# Substitutions in a nanobody against SsgG

A lone arginine stands out among the largely nonpolar strands of this site on SsgG, a protein from Streptomyces sp. NRRL F-5122. The binder is a nanobody, and both chains are numbered sequentially. Every structure and binding outcome here is computed, not measured.

Target sequence: MGYPDLELNVCLTLAVTSDLQVRVPARFSYVCADPYAVQVSFHITSDRVVQWTFARELLDQGMTAATGIGDVRIAPIQPSLGRHFSIELKSPDGFARLEGPVAPIRAWIAKTHEAVPTGSETALLDLDRFLEERSGR

Starting binder: QVQLQESGGGLVQAGGSLRLSCAGSGRIDSIYLVAWFRQAPGKEREFVSSIRFYDSKKVYRDSVKGRFTIARDNAANAVYLQMNSLKPEDTAVYYCAAVGLSPLAIYWGQGTQVTVSS

This is the structural model for those sequences.
């Protein structure tokens, strides 16, 4: 039985400086067949999409505390207010910091946990690996 | 390994003109926007002008509107800032920044000094 894709559309802001901010429509995606990961697609123009993949746990924890030691770092902005978060993306030649609202992200993460509870991820991943081996791909 | 390089700065008398250039090395598959900023001694970096690549929308800080013109040169893969009727208050280090789409990142140049003497 296949699991549904879970999507959230939200507008983020890319901060170049306090004087220059760029509106970035984003789509968060969760597929139960890849249960540890979330994908974020940044739709800056109608014909260009930039995609990042990172741990669901990183996104979840990042809504309440600074999380991440690698290329993706997520933290609440002014944690006592809890309304906004930042996501920092490192690449070999560059750096981007985006900001967004916490509430819709937390609600969406909760839906992913309803679909695949914490602790159940391994069972789904093992099934996917088994099917891939049998398909020869 | 995208690097931006500003050029065209220097010393000029009030009322004079300078043309700054922002040129990229390496590849950015697409650029969303290029912007100029400036920073005077003891002050915060401030926005000067930007050009959005897909529709060529130009934005200017109010204090430079009508004196500065931003333009891109498609052939040279460069963005220019033409600065006319320069005033001593335009004295600053000028920086270009680019918002790249592949990867999504902000790239900064090293800066070029503009000095306007009275």
């Amino acid at each position: 039985m296949g699991y549904p894709d879970l999507e959230l559309n939200v507008c983020l802001t890319l901060a170049v400086t306090s004087d220059l901010q760029v509106r970035v429509p984003a789509r968060f995606s969760y597929v139960c067949a890849d249960p540890y990961a979330v994908q974020v697609s940044f739709h800056i123009t109608s014909d260009r999409v930039v995609q990042w993949t990172f741990a669901r746990e990183l996104l979840d924890q990042g809504m309440t505390a600074a999380t991440g030691i690698g290329d993706v770092r997520i933290a609440p902005i002014q944690p006592s207010l809890g309304r906004h978060f930042s996501i920092e993306l490192k690449s070999p030649d560059g750096f981007a910091r985006l900001e967004g609202p916490v509430a819709p992200i937390r609600a969406w993460i909760a839906k992913t946990h309803e679909a695949v509870p914490t602790g159940s991820e391994t069972a789904l991943l093992d099934l996917d690996r088994f099917l891939e081996e049998r398909s020869g791909r | 390994q995208v690097q931006l390089q500003e050029s065209g700065g220097g010393l000029v008398q009030a009322g004079g003109s300078l043309r700054l250039s922002c040129a990229g090395s390496g590849r950015i598959d697409s650029i969303y926007l290029v912007a100029w900023f400036r920073q005077a001694p003891g002050k915060e970096r401030e926005f000067v002008s930007s050009i959005r690549f897909y529709d060529s929308k130009k934005v200017y800080r109010d204090s430079v509107k009508g004196r500065f013109t931003i333009a891109r040169d498609n052939a040279a893969n460069a963005v220019y800032l033409q600065m006319n009727s320069l005033k001593p208050e335009d004295t600053a280090v000028y920086y270009c920044a680019a918002v790249g789409l592949s990867p999504l990142a902000i790239y900064w140049g090293q800066g070029t000094q503009v000095t306007v003497s009275s």

Each trial modifies the running best, initially the starting binder, and is compared with it. Only improvements are carried forward.

## Trial 1: V99I

Problem: Binder Val99, in CDR3, packs against target Leu14. Is the V99I variant predicted to lose affinity?

Solution: No, it gains predicted affinity and becomes the running best. Ile99 reaches target Val16 as well as Leu14, although binder Leu104 loses target Leu98. The extra carbon probably buries more nonpolar surface.

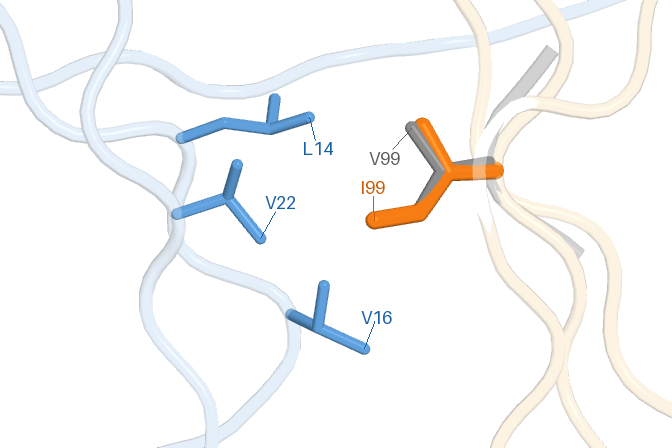
V99I near target Leu14, Val16 and Val22, with the old side chain gray, the new one orange and target residues blue. In every panel, a dashed line is a polar contact in that particular model; the discussion ignores those that don't recur across predictions.

## Trial 2: L104I

Problem: Binder Leu104, in CDR3, rests on target Phe42 and Ile44. Estimate whether L104I improves, impairs or maintains binding.

Solution: It likely impairs binding severely, and no reliable complex is predicted. Branching nearer the backbone may fit poorly in the loop as it stands.

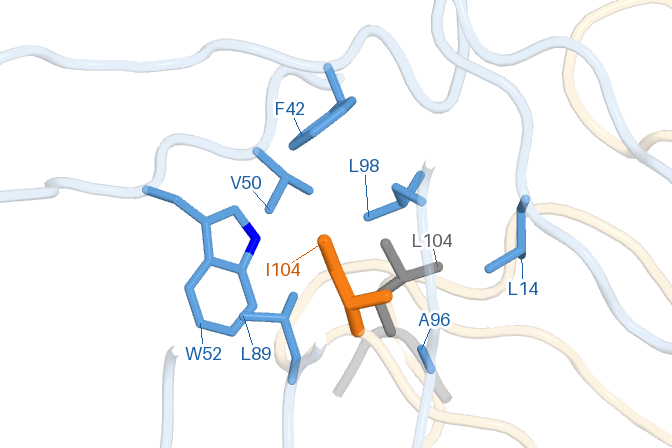
L104I near target Phe42, Val50 and Leu98.

## Trial 3: R27Q

Problem: Binder Arg27, in CDR1, makes no consistent target contact. Would R27Q strengthen the modelled grip?

Solution: No, predicted binding stays roughly where it was. Gln27 also lacks a partner, so the charge seems unimportant.

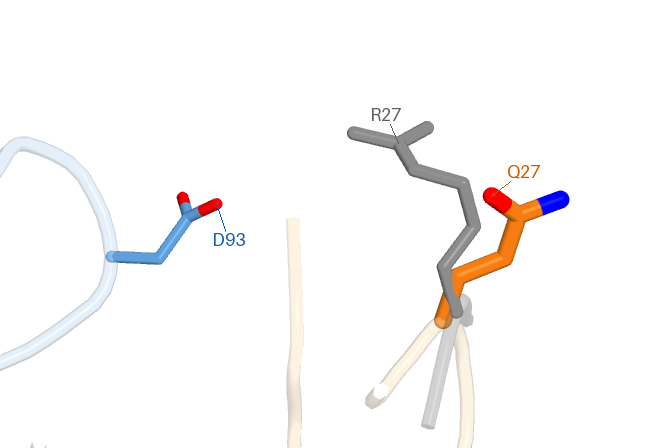
R27Q near target Asp93.

## Trial 4: A35Y

Problem: Binder Ala35, in CDR1, grazes target Leu20. Would A35Y be a predicted gain or loss for binding?

Solution: A large loss, with no dependable binding arrangement. There is probably no room for an aromatic ring here.

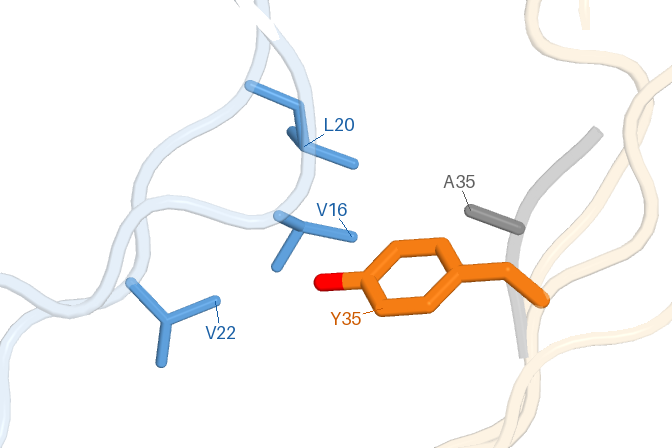
A35Y near target Val16, Leu20 and Val22.

## Trial 5: I106V

Problem: Binder Ile106, in CDR3, packs against target Leu14 and Val16 and shares a backbone hydrogen bond with Phe95. Does I106V lose predicted affinity?

Solution: No, it gains greatly in the model and becomes the running best. Val106 keeps those contacts. Binder Val2 adds a backbone hydrogen bond to target Asp93, while binder Pro103 leaves target Ser91. The smaller side chain may let the strands settle together better.

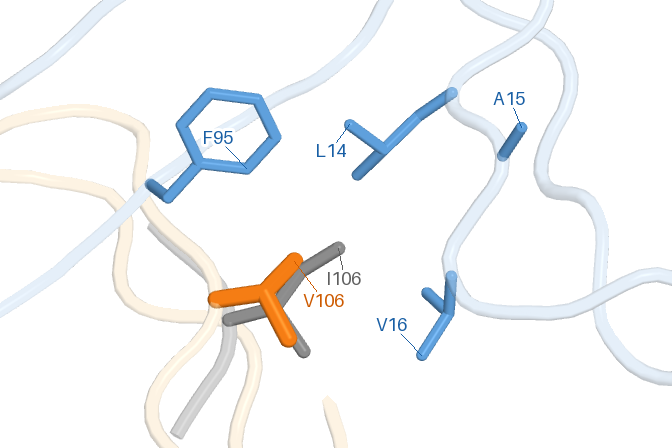
I106V near target Leu14, Val16 and Phe95.

## Trial 6: Y32W/Y54L/V106T

Problem: Binder Tyr32, in CDR1, lies on target Val22, Ile44 and Thr45. Binder Tyr54, in CDR2, brushes target Thr45, and binder Val106 meets target Leu14, Val16 and Phe95. Estimate the effect of Y32W/Y54L/V106T on binding.

Solution: Severe impairment is likely, as the model cannot place the binder confidently. Tryptophan's bulk or threonine's hydroxyl could disturb nonpolar packing, but no substitution is isolated.

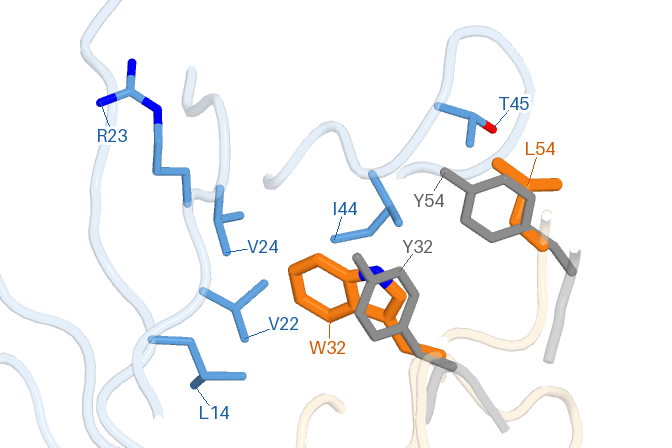
Y32W and Y54L near target Val22, Ile44 and Thr45.

## Trial 7: V106F

Problem: Binder Val106 sits against target Leu14 and Val16, beside the Phe95 backbone. Would V106F strengthen the predicted grip?

Solution: No, the modelled grip weakens sharply, and no convincing complex emerges. The ring is probably too large to fit while the backbones stay paired.

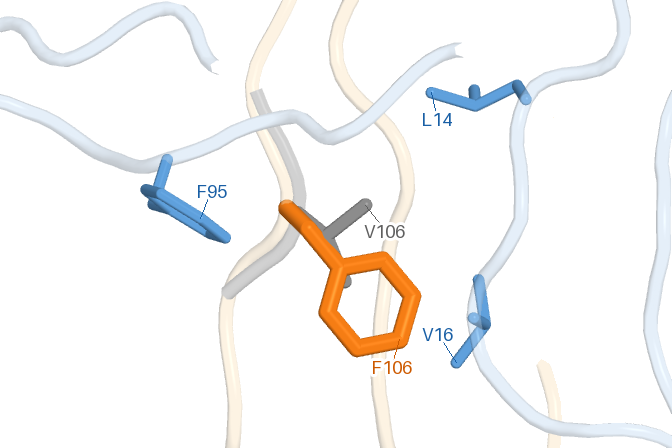
V106F near target Leu14, Val16 and Phe95.

## Trial 8: Y32D/Y107F

Problem: Binder Tyr32 covers target Val22, Ile44 and Thr45, while binder Tyr107, in CDR3, lies against target Asp93 and Gly94. Would Y32D/Y107F be a gain or a loss?

Solution: A large predicted loss, leaving the binder's placement uncertain. Putting a charge against a nonpolar patch is a plausible cause, though the missing Tyr107 hydroxyl may contribute.

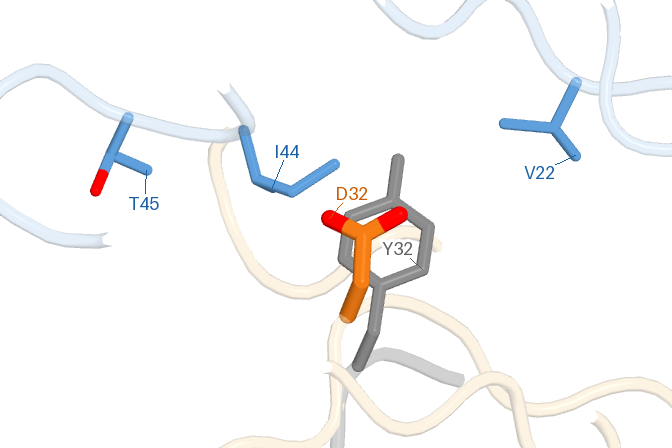
Y32D near target Val22, Ile44 and Thr45.

## Trial 9: Y54F/L104P/V106N

Problem: Binder Tyr54 skims target Thr45, binder Leu104 contacts target Phe42, Ile44 and Leu98, and binder Val106 meets target Leu14, Val16 and Phe95. Does Y54F/L104P/V106N lose modelled affinity?

Solution: Yes, predicted affinity is lost, and the binder docks differently. Phe54 moves to a patch including target Leu58 and Ile69, Pro104 to target Ala33 and Asp34, and Asn106 to target Leu127. Changing both CDR3 anchors may undo the original fit.

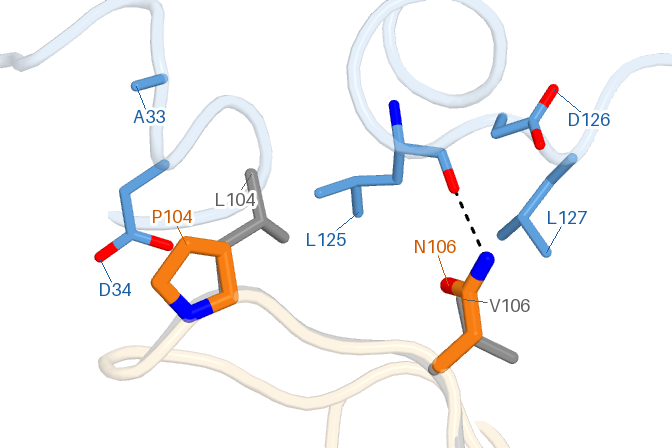
L104P and V106N near target Ala33, Asp34 and Leu127, with the old binder laid onto the new pose.

## Trial 10: Y32M/L33K

Problem: In CDR1, binder Tyr32 packs against target Val22, Ile44 and Thr45, and binder Leu33 just reaches target Leu20. Estimate how Y32M/L33K affects binding.

Solution: It likely impairs binding badly, giving no trustworthy complex. Either losing the ring or adding a charge near nonpolar residues could be responsible.

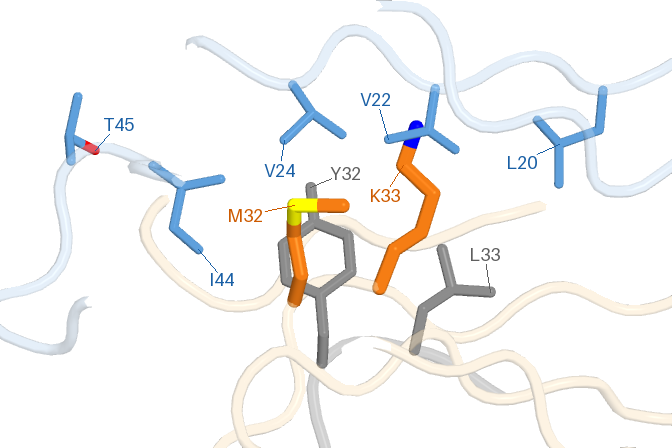
Y32M and L33K near target Leu20, Val22 and Ile44.

## Trial 11: A105V

Problem: Binder Ala105, in CDR3, touches target Gly94. Would A105V tighten the modelled grip?

Solution: No, predicted binding is about the same. Val105 adds contact with target Phe95, apparently too little to matter, and alanine stays.

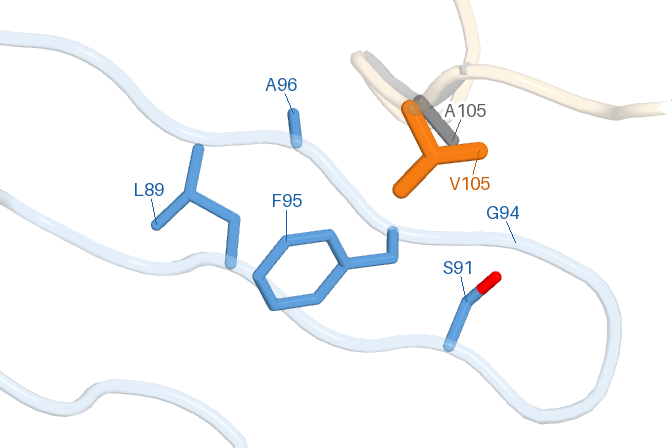
A105V near target Leu89, Gly94 and Phe95.

## Trial 12: L33M/L104Y

Problem: Binder Leu33 lightly touches target Leu20, and binder Leu104 nestles against target Phe42, Ile44 and Leu98. Would L33M/L104Y be a gain or a loss?

Solution: A large predicted loss, without a credible docking position. Tyrosine may overfill the nonpolar pocket, although an effect of Met33 cannot be excluded.

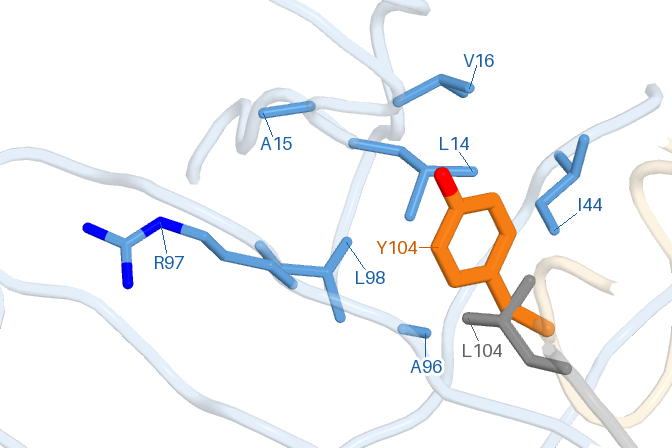
L104Y near target Leu14, Ile44 and Leu98, with the variant laid onto the earlier design's pose.

## Trial 13: V106L

Problem: Binder Val106 contacts target Leu14 and Val16 and pairs with the Phe95 backbone. Is V106L expected to lose affinity?

Solution: Yes, predicted affinity falls steeply. Leu106 keeps target Val16 and Phe95 but loses Leu14. Binder Phe47 and Pro103 pick up target Leu20 and Ser91, respectively, but binder Val2 loses its hydrogen bond to target Asp93. The position seems to need valine's compact shape.

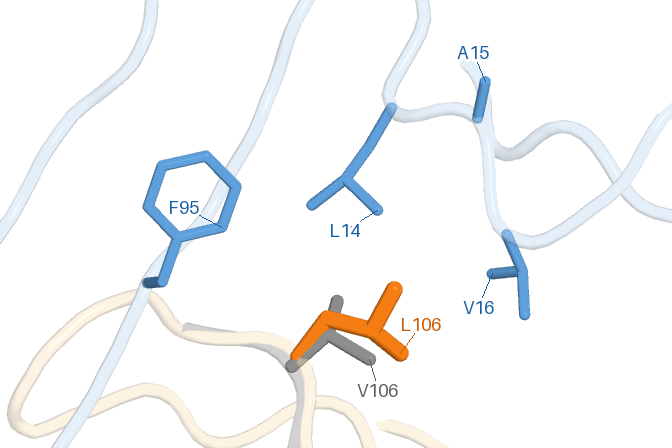
V106L near target Leu14, Val16 and Phe95.

## Trial 14: S102E/A105L

Problem: In CDR3, binder Ser102 has no lasting target contact, and binder Ala105 touches target Gly94. Estimate the effect of S102E/A105L on binding.

Solution: It likely improves binding, and this becomes the running best. Glu102 forms a salt bridge with target Arg48, while Leu105 spans target Leu89, Gly94 and Phe95. Charge pairing and wider nonpolar packing could each help, but their shares are unknown.

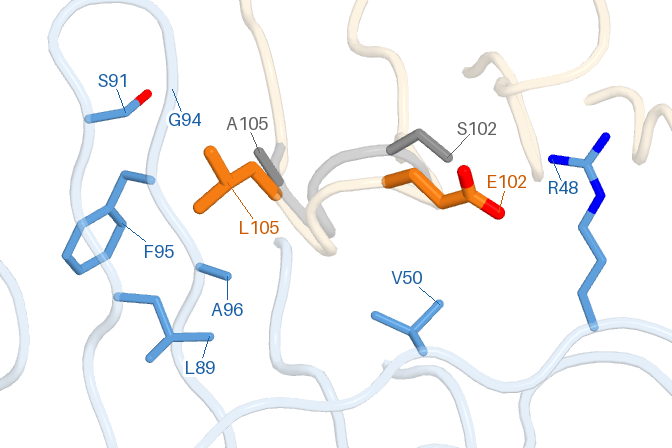
A105L and S102E near target Arg48, Leu89, Gly94 and Phe95.

## Trial 15: S56D

Problem: Binder Ser56, in CDR2, does not consistently reach the target. Would S56D strengthen the predicted grip?

Solution: No, modelled binding holds roughly steady. Asp56 finds no partner either and probably faces solvent.

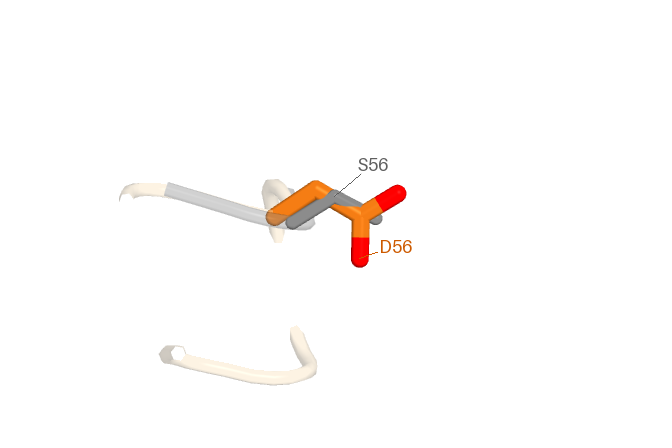
S56D, with no target residue close enough to draw.

## Trial 16: Y107M

Problem: Binder Tyr107 rests on target Asp93 and Gly94. Would Y107M be a gain or a loss?

Solution: A predicted loss. Met107 only grazes target Asp93. Binder Val2 and Leu105 gain packing against that aspartate, but Leu105 loses target Leu89 and Phe95. The flat ring may help position its neighbor.

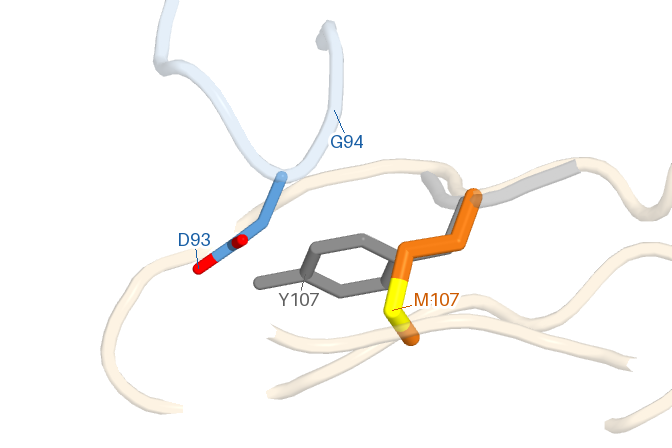
Y107M near target Asp93 and Gly94.

## Trial 17: S56D/P103D/L104I

Problem: Binder Ser56 has no regular partner, binder Pro103 in CDR3 brushes target Trp52, and binder Leu104 contacts target Phe42, Ile44 and Leu98. Does S56D/P103D/L104I lose modelled affinity?

Solution: No, it gains predicted affinity and becomes the running best. Asp56 remains free, Asp103 skims target Val50 and Trp52, and Ile104 packs against target Val24, Phe42 and Val50. Binder Leu105 gains target Ala96, while binder Val106 loses target Leu14.

L104I alone fares badly in trial 2, so context matters. Removing proline may let the loop accommodate isoleucine, but the intervening substitutions could also explain the difference.

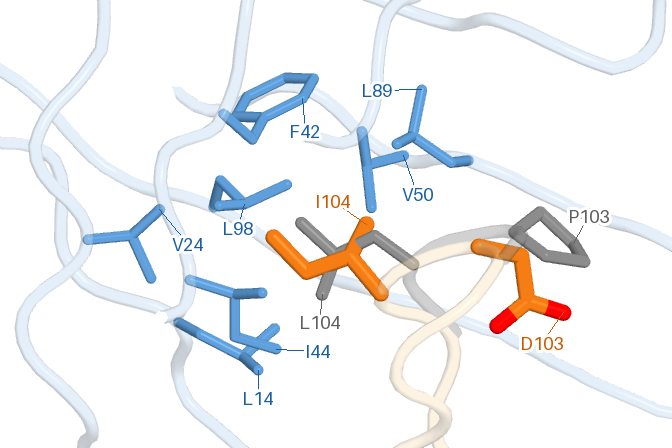
L104I and P103D near target Val24, Phe42 and Val50.

## Trial 18: L101F/I104L

Problem: In CDR3, binder Leu101 leans on target Arg48, and binder Ile104 meets target Val24, Phe42 and Val50. Estimate how L101F/I104L affects binding.

Solution: It likely impairs binding. Phe101 adds target Ile44 and Thr45, while Leu104 trades target Val50 for Leu14, Ile44 and Leu98. The contacts broaden, so they do not explain the decline.

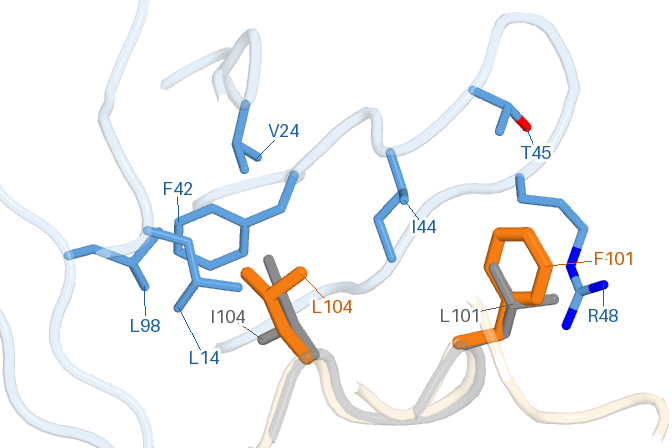
I104L and L101F near target Phe42, Ile44, Thr45 and Arg48.

## What the target wants

The overall best comes from trial 17 and carries S56D/V99I/S102E/P103D/L104I/A105L/I106V. It is predicted to bind far better than the starting binder, with a confidently modelled interface.

Final binder: QVQLQESGGGLVQAGGSLRLSCAGSGRIDSIYLVAWFRQAPGKEREFVSSIRFYDDKKVYRDSVKGRFTIARDNAANAVYLQMNSLKPEDTAVYYCAAIGLEDILVYWGQGTQVTVSS

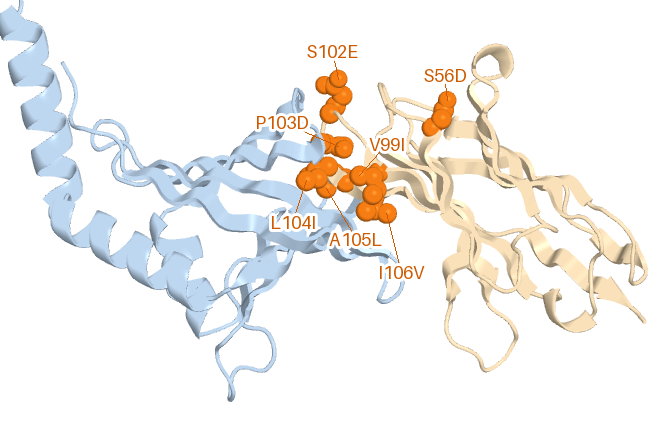
The final complex, with the target pale blue, the binder pale orange and side chains that differ from the start as orange spheres.

The predictions favor a closely fitted, mostly aliphatic CDR3. Binder position 99 suits isoleucine against target Leu14 and Val16, and position 106 suits compact valine, its backbone paired with target Phe95. Position 104 takes leucine or isoleucine against target Phe42, depending on the surrounding loop. Leucine at 105, over target Leu89, and glutamate at 102, facing target Arg48, are favored as a pair.

Around this core, the models support keeping binder Tyr107 on target Asp93 and Gly94. They also support binder Tyr32 on target Val22, Ile44 and Thr45, though it is only ever replaced alongside other substitutions. Framework Phe37, Phe47 and Trp108 cover target Val16, Thr17, Asp19 and Leu20 and remain untested.

The predictions argue against a bulky ring at binder position 35, anything larger than valine at 106, methionine at 107, and combinations that put polar groups on the nonpolar patches.